Reshaping a minibinder against a herring BTLA-like protein

A tryptophan on an exposed beta strand is the landmark of this site on the B- and T-lymphocyte attenuator-like protein of Clupea harengus. An 81-residue minibinder pairs one of its own strands with that edge. All structures and outcomes here come from computational prediction and assessment of the interface, not from measurement.

Target: MRMKEQPAMKTLLALLLWCIICPDGNAEDDECSPYVRVRRDTVWKVLEMSTLTLSCPVIYCEEPPVVTWCKLMDVENCTSLSENPNVRIWQQMPNNTEENLTISYMVIQKITKNDSGLYRCSGSAYAPGRPIRVNVTGK

Starting binder: MPIDLAAIEAIADGGLRATPLEDGRVLVVFASSDPDAQRAVARALRERFGDDLSRILFVYSDEDGNQVQYDEAGIDALVAQ

Folding the sequences together gives this model.
């Protein structure tokens, strides 16, 4: 009886056992470095009373973080924008990307000169991104 | 009623990149820092999209390297210069 016709089964089992005894959780699993992809010295110019959309791309490792936004009032004080009624914040995954990327958008409608200043976004587990300067100009 | 992204990208021979946003707007980034080209593209966007221009956010880098963003009112102002 050729019940022994399954040498591929032994090969498959050997591969499974090899994977089980591959103790090298190697450096490849540790090489993911999550970060906020905002360039140094980013400046946005926008006309008063218009709509401004800022973007905060975040590279993540396992799950997309919740991205938050704040406005820097001074060096140590960044006021959260999540409760501001004139600001809308959401996240979306870009279409057709092969990287773990989520993008947070912050929209300010009917922007005023008082909205000028430095803004920052951060992922929940990451250091804050580089500041984004917003300059609201008159007509 | 979706914005035709290919129509946007055809305006400047590949110098425009259109990104649809989940709020129904389209972010349109122009790669040139030439002010005359920027105004010409803004004019073309207004002519092409008419009533849908309110769904366009037009972005470019100015000659100083600052990012400039215009909604419909800003596009109208840019074209009027």
């Amino acid at each position: 009886m050729r019940m022994k016709e399954q040498p591929a089964m032994k090969t498959l089992l050997a591969l499974l056992l090899w994977c089980i005894i591959c103790p090298d959780g190697n450096a490849e699993d540790d090489e993911c470095s999550p970060y906020v992809r905002v360039r140094r010295d980013t400046v946005w110019k926008v006309l008063e009373m218009s709509t401004l959309t800022l973007s905060c791309p975040v590279i993540y490792c396992e799950e997309p973080p919740v991205v938050t936004w704040c406005k820097l009032m001074d060096v140590e004080n960044c006021t959260s924008l999540s409760e501001n009624p004139n600001v809308r914040i959401w996240q979306q995954m870009p279409n057709n990307t092969e990287e773990n990327l989520t993008i947070s958008y912050m929209v300010i409608q009917k922007i005023t000169k008082n909205d000028s200043g430095l803004y920052r976004c951060s992922g929940s587990a990451y250091a804050p991104g580089r500041p984004i300067r917003v300059n609201v100009t008159g007509k | 009623m979706p914005i035709d992204l290919a129509a946007i990208e055809a305006i400047a021979d590949g110098g425009l990149r259109a990104t649809p946003l989940e709020d129904g707007r389209v972010l349109v980034v122009f790669a040139s820092s030439d002010p005359d080209a920027q105004r010409a593209v803004a004019r073309a966007l207004r002519e092409r999209f008419g009533d849908d221009l309110s769904r366009i956010l037009f972005v470019y880098s100015d000659e100083d390297g600052n990012q400039v963003q215009y909604d419909e009112a800003g596009i109208d102002a840019l074209v009027a210069q």

Each mutant is made from, and compared with, the best design so far. Residues belong to the binder unless marked as the target's.

The first mutant is G74M/A77F, in the last helix. G74 grazes target L47, and A77 makes no lasting contact. The pair is predicted to be very harmful. No reliable binding arrangement emerges, so contacts cannot show which larger side chain is responsible.

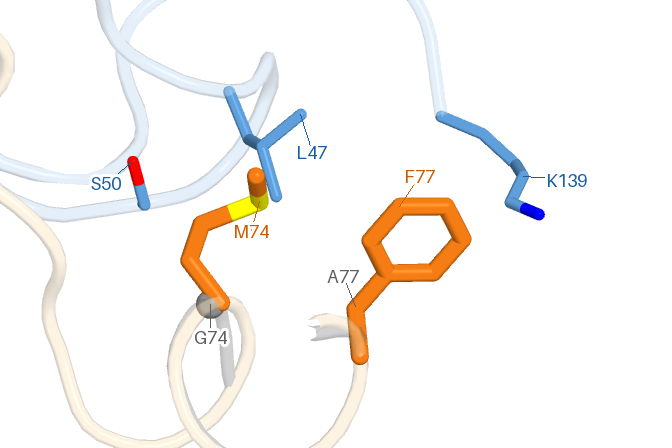
G74M/A77F near target L47 and S50, with old side chains gray, new ones orange and target residues blue. Dashes in these pictures mark polar contacts in a single prediction; the text counts only contacts that most of the models share.

L21F/Q69E alters two strands. L21 rests on target W90 and Y105, while Q69 touches target W44, L52 and T53 and hydrogen-bonds to the target backbone. A large loss is predicted, with no dependable pose. Glutamate lacks glutamine's side-chain hydrogen-bond donor, which may matter, though L21F could contribute.

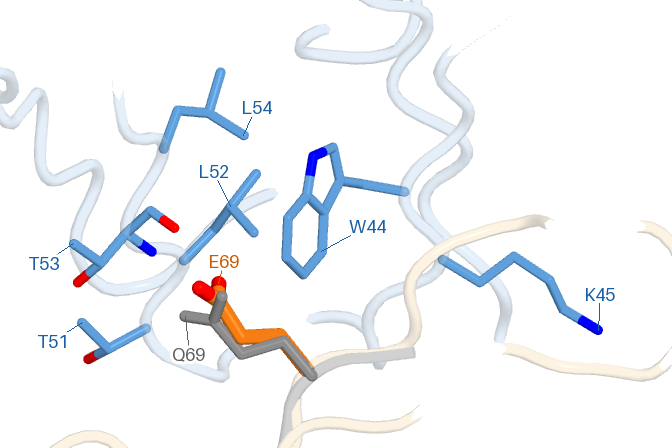
Q69E among target W44, K45, L52 and T53.

In E22A/L57R/D62Q, loop residue E22 starts against target Q92. On the third strand, L57 brushes target T51 and T53, and D62 forms a salt bridge with target K45. Binding is predicted to weaken greatly, and the binder's placement becomes uncertain. Losing the charge pair is one possible cause.

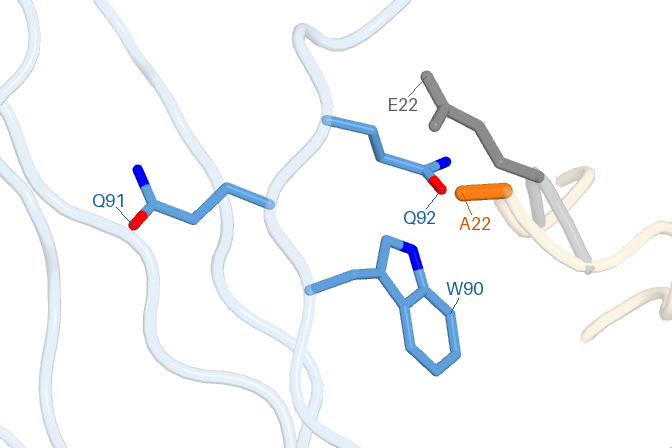
E22A beside target W90, Q91 and Q92.

E22Y/Q67N replaces the same glutamate and shortens Q67, which lies on target W44 and pairs its backbone with target V43 and K45. This is predicted to improve binding, and both changes are carried forward. Y22 lies against target R88, W90 and V107 and hydrogen-bonds to target Q109, while N67 preserves the old contacts. The binder lets go of target Q92 but gains contacts with target T51 and T53. Tyrosine, with a ring for packing and a hydroxyl for bonding, seems the likelier contributor, although neither change is tested alone.

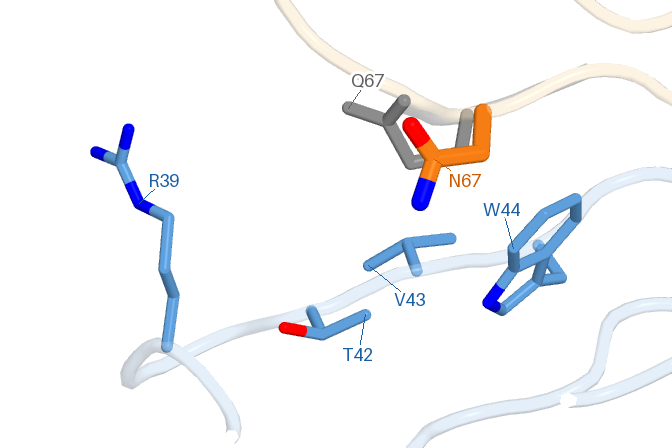
Q67N beside target T42, V43 and W44.

R25K/D62S changes two charged strand residues: R25 hydrogen-bonds to target T51, and D62 pairs with target K45. The result is a large predicted loss, without a credible pose. Serine cannot keep the salt bridge, and lysine may not reproduce arginine's bonding geometry.

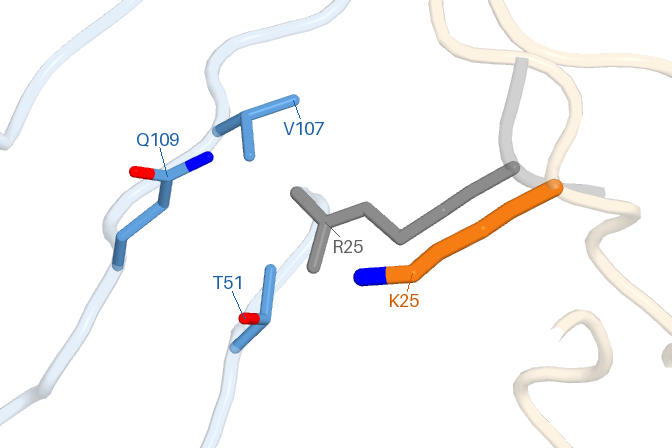
R25K near target T51, V107 and Q109.

Next comes L21F/V26A/N67L. L21 now touches target W90, V26 has no regular target partner, and N67 sits on target W44. The mutant is predicted to impair binding. L67 keeps the strand pairing, but F21 meets target T53 and Y105 in a shifted pose, where Y22 leaves target R88 and R25 loses its hydrogen bond. The larger ring at 21, or reduced internal packing at 26, may move the sheet.

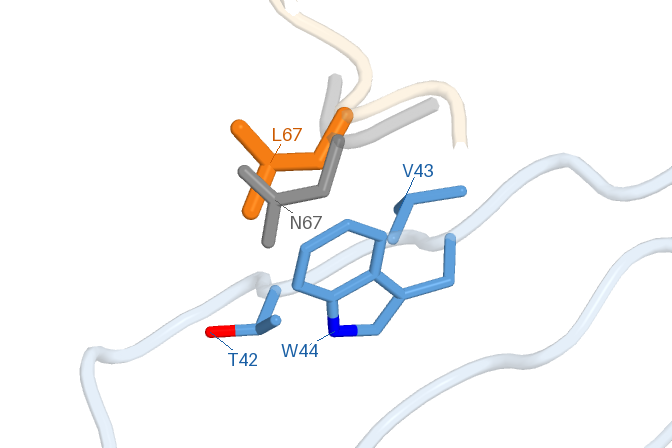
N67L next to target T42, V43 and W44.

Y22E/Q69G removes the ring lying on target W90 and the amide bonded to target T53. Predicted binding falls steeply, and no trustworthy complex forms. Both patches probably suffer, and flexible glycine may also loosen the pairing strand.

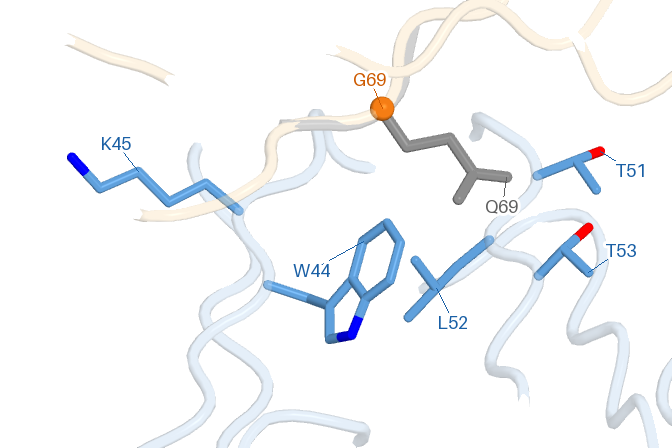
Q69G near target W44, L52 and T53.

Y22E/N67L/Q69G repeats those changes and also replaces the asparagine on target W44. It too is predicted to be very harmful, with the pose unresolved. Leucine's greasier side chain apparently cannot make up for the other two changes.

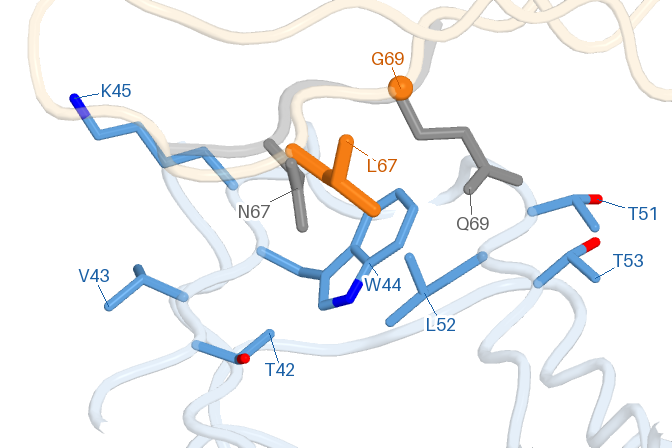
N67L/Q69G facing target V43, W44, K45 and T53.

In S61T/G74Q/V79I, only G74 starts with even a faint target contact, at target L47. S61 lies on the third strand and V79 in the last helix. A large gain is predicted, and this becomes the best design so far. Q74 now rests on target L47 and T19 on target Y105, although the pairing strand gives up some contacts, including Q69's backbone bond to target K45. Glutamine may fill a gap and steady the helix. T61 and I79 make no lasting target contact but could help through the fold, so the credit cannot be divided.

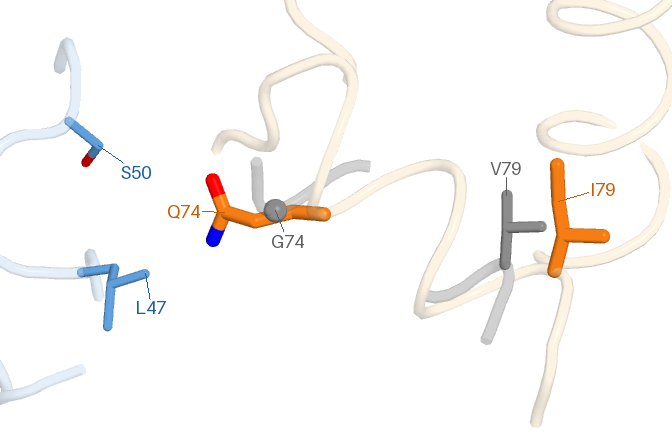
G74Q/V79I with target L47 and S50.

Y22E/Q38R/D52E replaces the tyrosine covering target R88, W90 and V107, plus two helix residues outside the interface. It is predicted to weaken binding sharply. E22 retains only target W90, losing the bond to target Q109, while R38 and E52 stay uninvolved. This points to the missing tyrosine, though indirect effects of the helix changes remain possible.

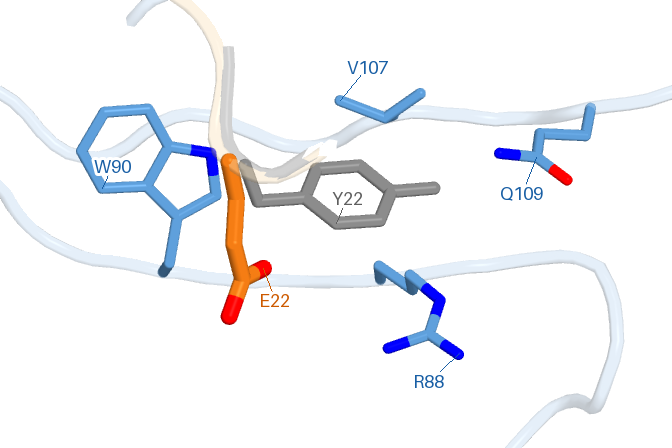
Y22E among target R88, W90, V107 and Q109.

T19L/D23Y alters T19, which leans on target Y105, and loop residue D23, which skims target Q109. The predicted loss is large. Y23 packs against and hydrogen-bonds to target W90, but L19 loses its contact, the pose shifts, and Y22 parts from target R88 and Q109. A second ring may compete with the first for the same surface.

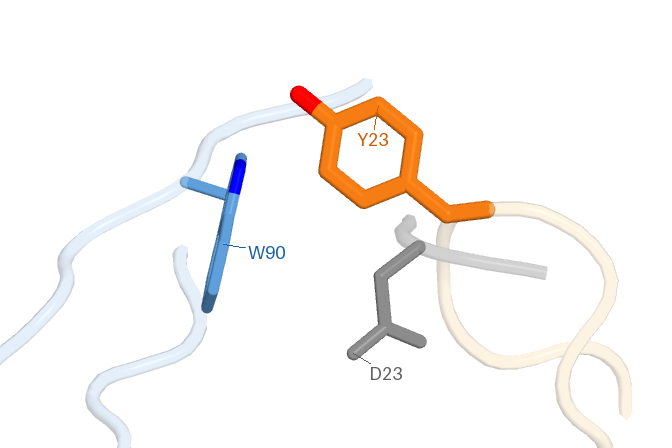
D23Y beside target W90.

V68I/Q69N makes conservative changes in the pairing strand. V68 lightly touches target W44 and K45, while Q69 lies on target L52 and hydrogen-bonds to target T53. Binding is predicted to be severely impaired, with no convincing pose. Asparagine keeps the amide but may be too short to reach the same partners; the extra bulk at 68 could also matter.

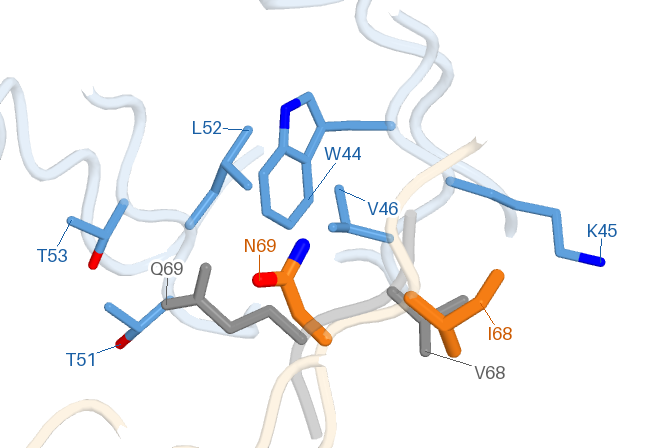
V68I/Q69N near target W44, K45, L52 and T53.

V59I/N67L changes both residues that rest on target W44. The pair is predicted to be harmless but no help, and is not carried forward. Both new side chains still touch the tryptophan, and L67 maintains the backbone pairing. Main-chain bonds need no particular side chain, which probably explains the tolerance at 67.

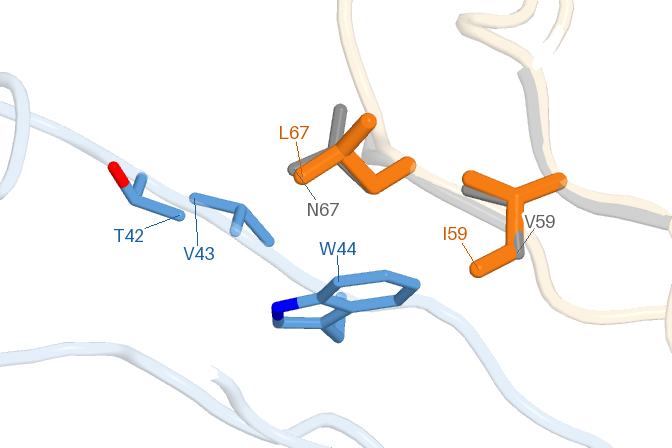
V59I/N67L around target V43 and W44.

Y22L/Q69W exchanges the tyrosine on target W90 and the glutamine on target T53 for more hydrophobic residues. It is predicted to be very harmful. The binder docks differently, with W69 taking the tyrosine's former patch and L22 moving to target V66, Q91 and M93. Tryptophan may be too bulky for the glutamine's place, and leucine a poor substitute for the ring.

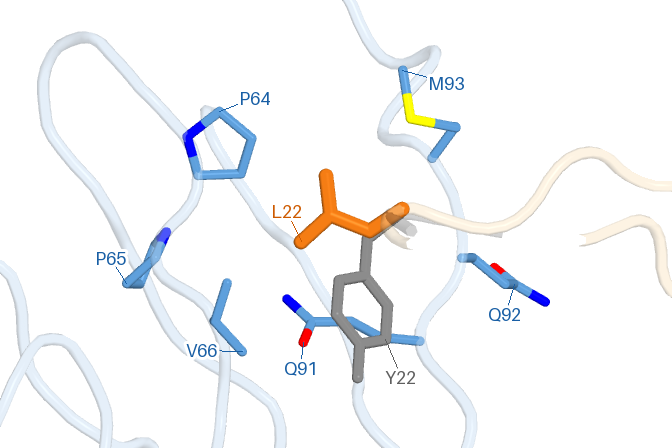
Y22L with target V66, Q91 and M93.

In V59K/Q69M, the outgoing valine touches target W44 and the glutamine bonds to target T53. A large loss is predicted, and the binder finds no well-defined position. Methionine has similar length to glutamine but no amide, while lysine brings charge to a nonpolar contact; either could be responsible.

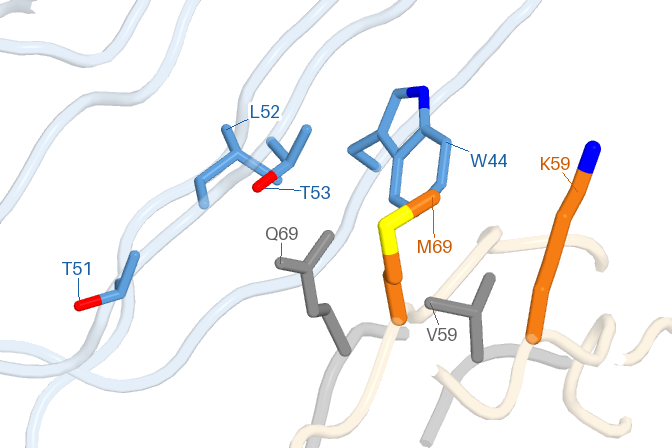
V59K/Q69M near target W44, L52 and T53.

P20E/Y22D/V68L replaces the tyrosine on target R88, W90 and V107, along with two marginal contacts: P20 by target W90, and V68 by target W44 and K45. Predicted binding is much weaker. In a different pose, D22 forms a salt bridge with target R88, E20 makes a backbone hydrogen bond with that arginine, and L68 only grazes target W44. The charge pair seemingly cannot replace broad aromatic packing.

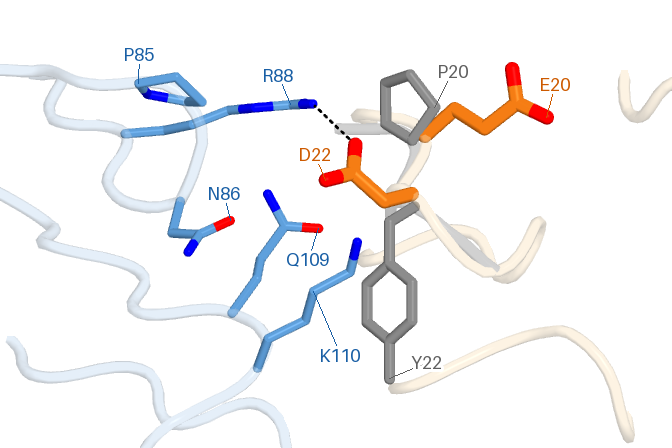
P20E/Y22D near target R88, Q109 and K110.

The best design overall is E22Y/S61T/Q67N/G74Q/V79I, with a confidently modelled interface and a large predicted gain over the start.

Final binder: MPIDLAAIEAIADGGLRATPLYDGRVLVVFASSDPDAQRAVARALRERFGDDLSRILFVYTDEDGNNVQYDEAQIDALIAQ

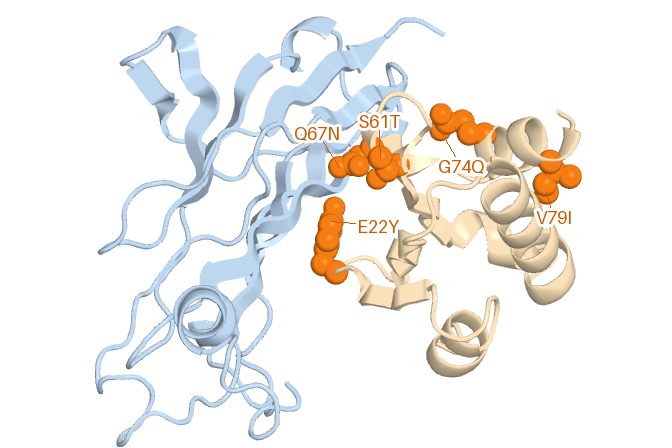
The whole final complex, with the target pale blue, the binder pale orange and side chains that differ from the start as orange spheres.

The predictions favor a binder that pairs a strand with target V43 and K45 and covers target W44 from positions 59 and 67. There is latitude here: valine or isoleucine serves at 59, and glutamine, asparagine and leucine all preserve the pairing at 67. They favor tyrosine at 22, spanning target R88, W90 and V107 and bonding to target Q109, and glutamine at 69, with the reach to bond to target T53. Glutamine at 74 on target L47, arginine at 25 on target T51, aspartate at 62 opposite target K45 and threonine at 19 on target Y105 support these anchors.

The predictions disfavor trading the tyrosine for an acid or leucine, crowding it with neighboring rings, replacing Q69, or removing the charge at 62. Because every mutant combines changes, these preferences for single positions remain inferences.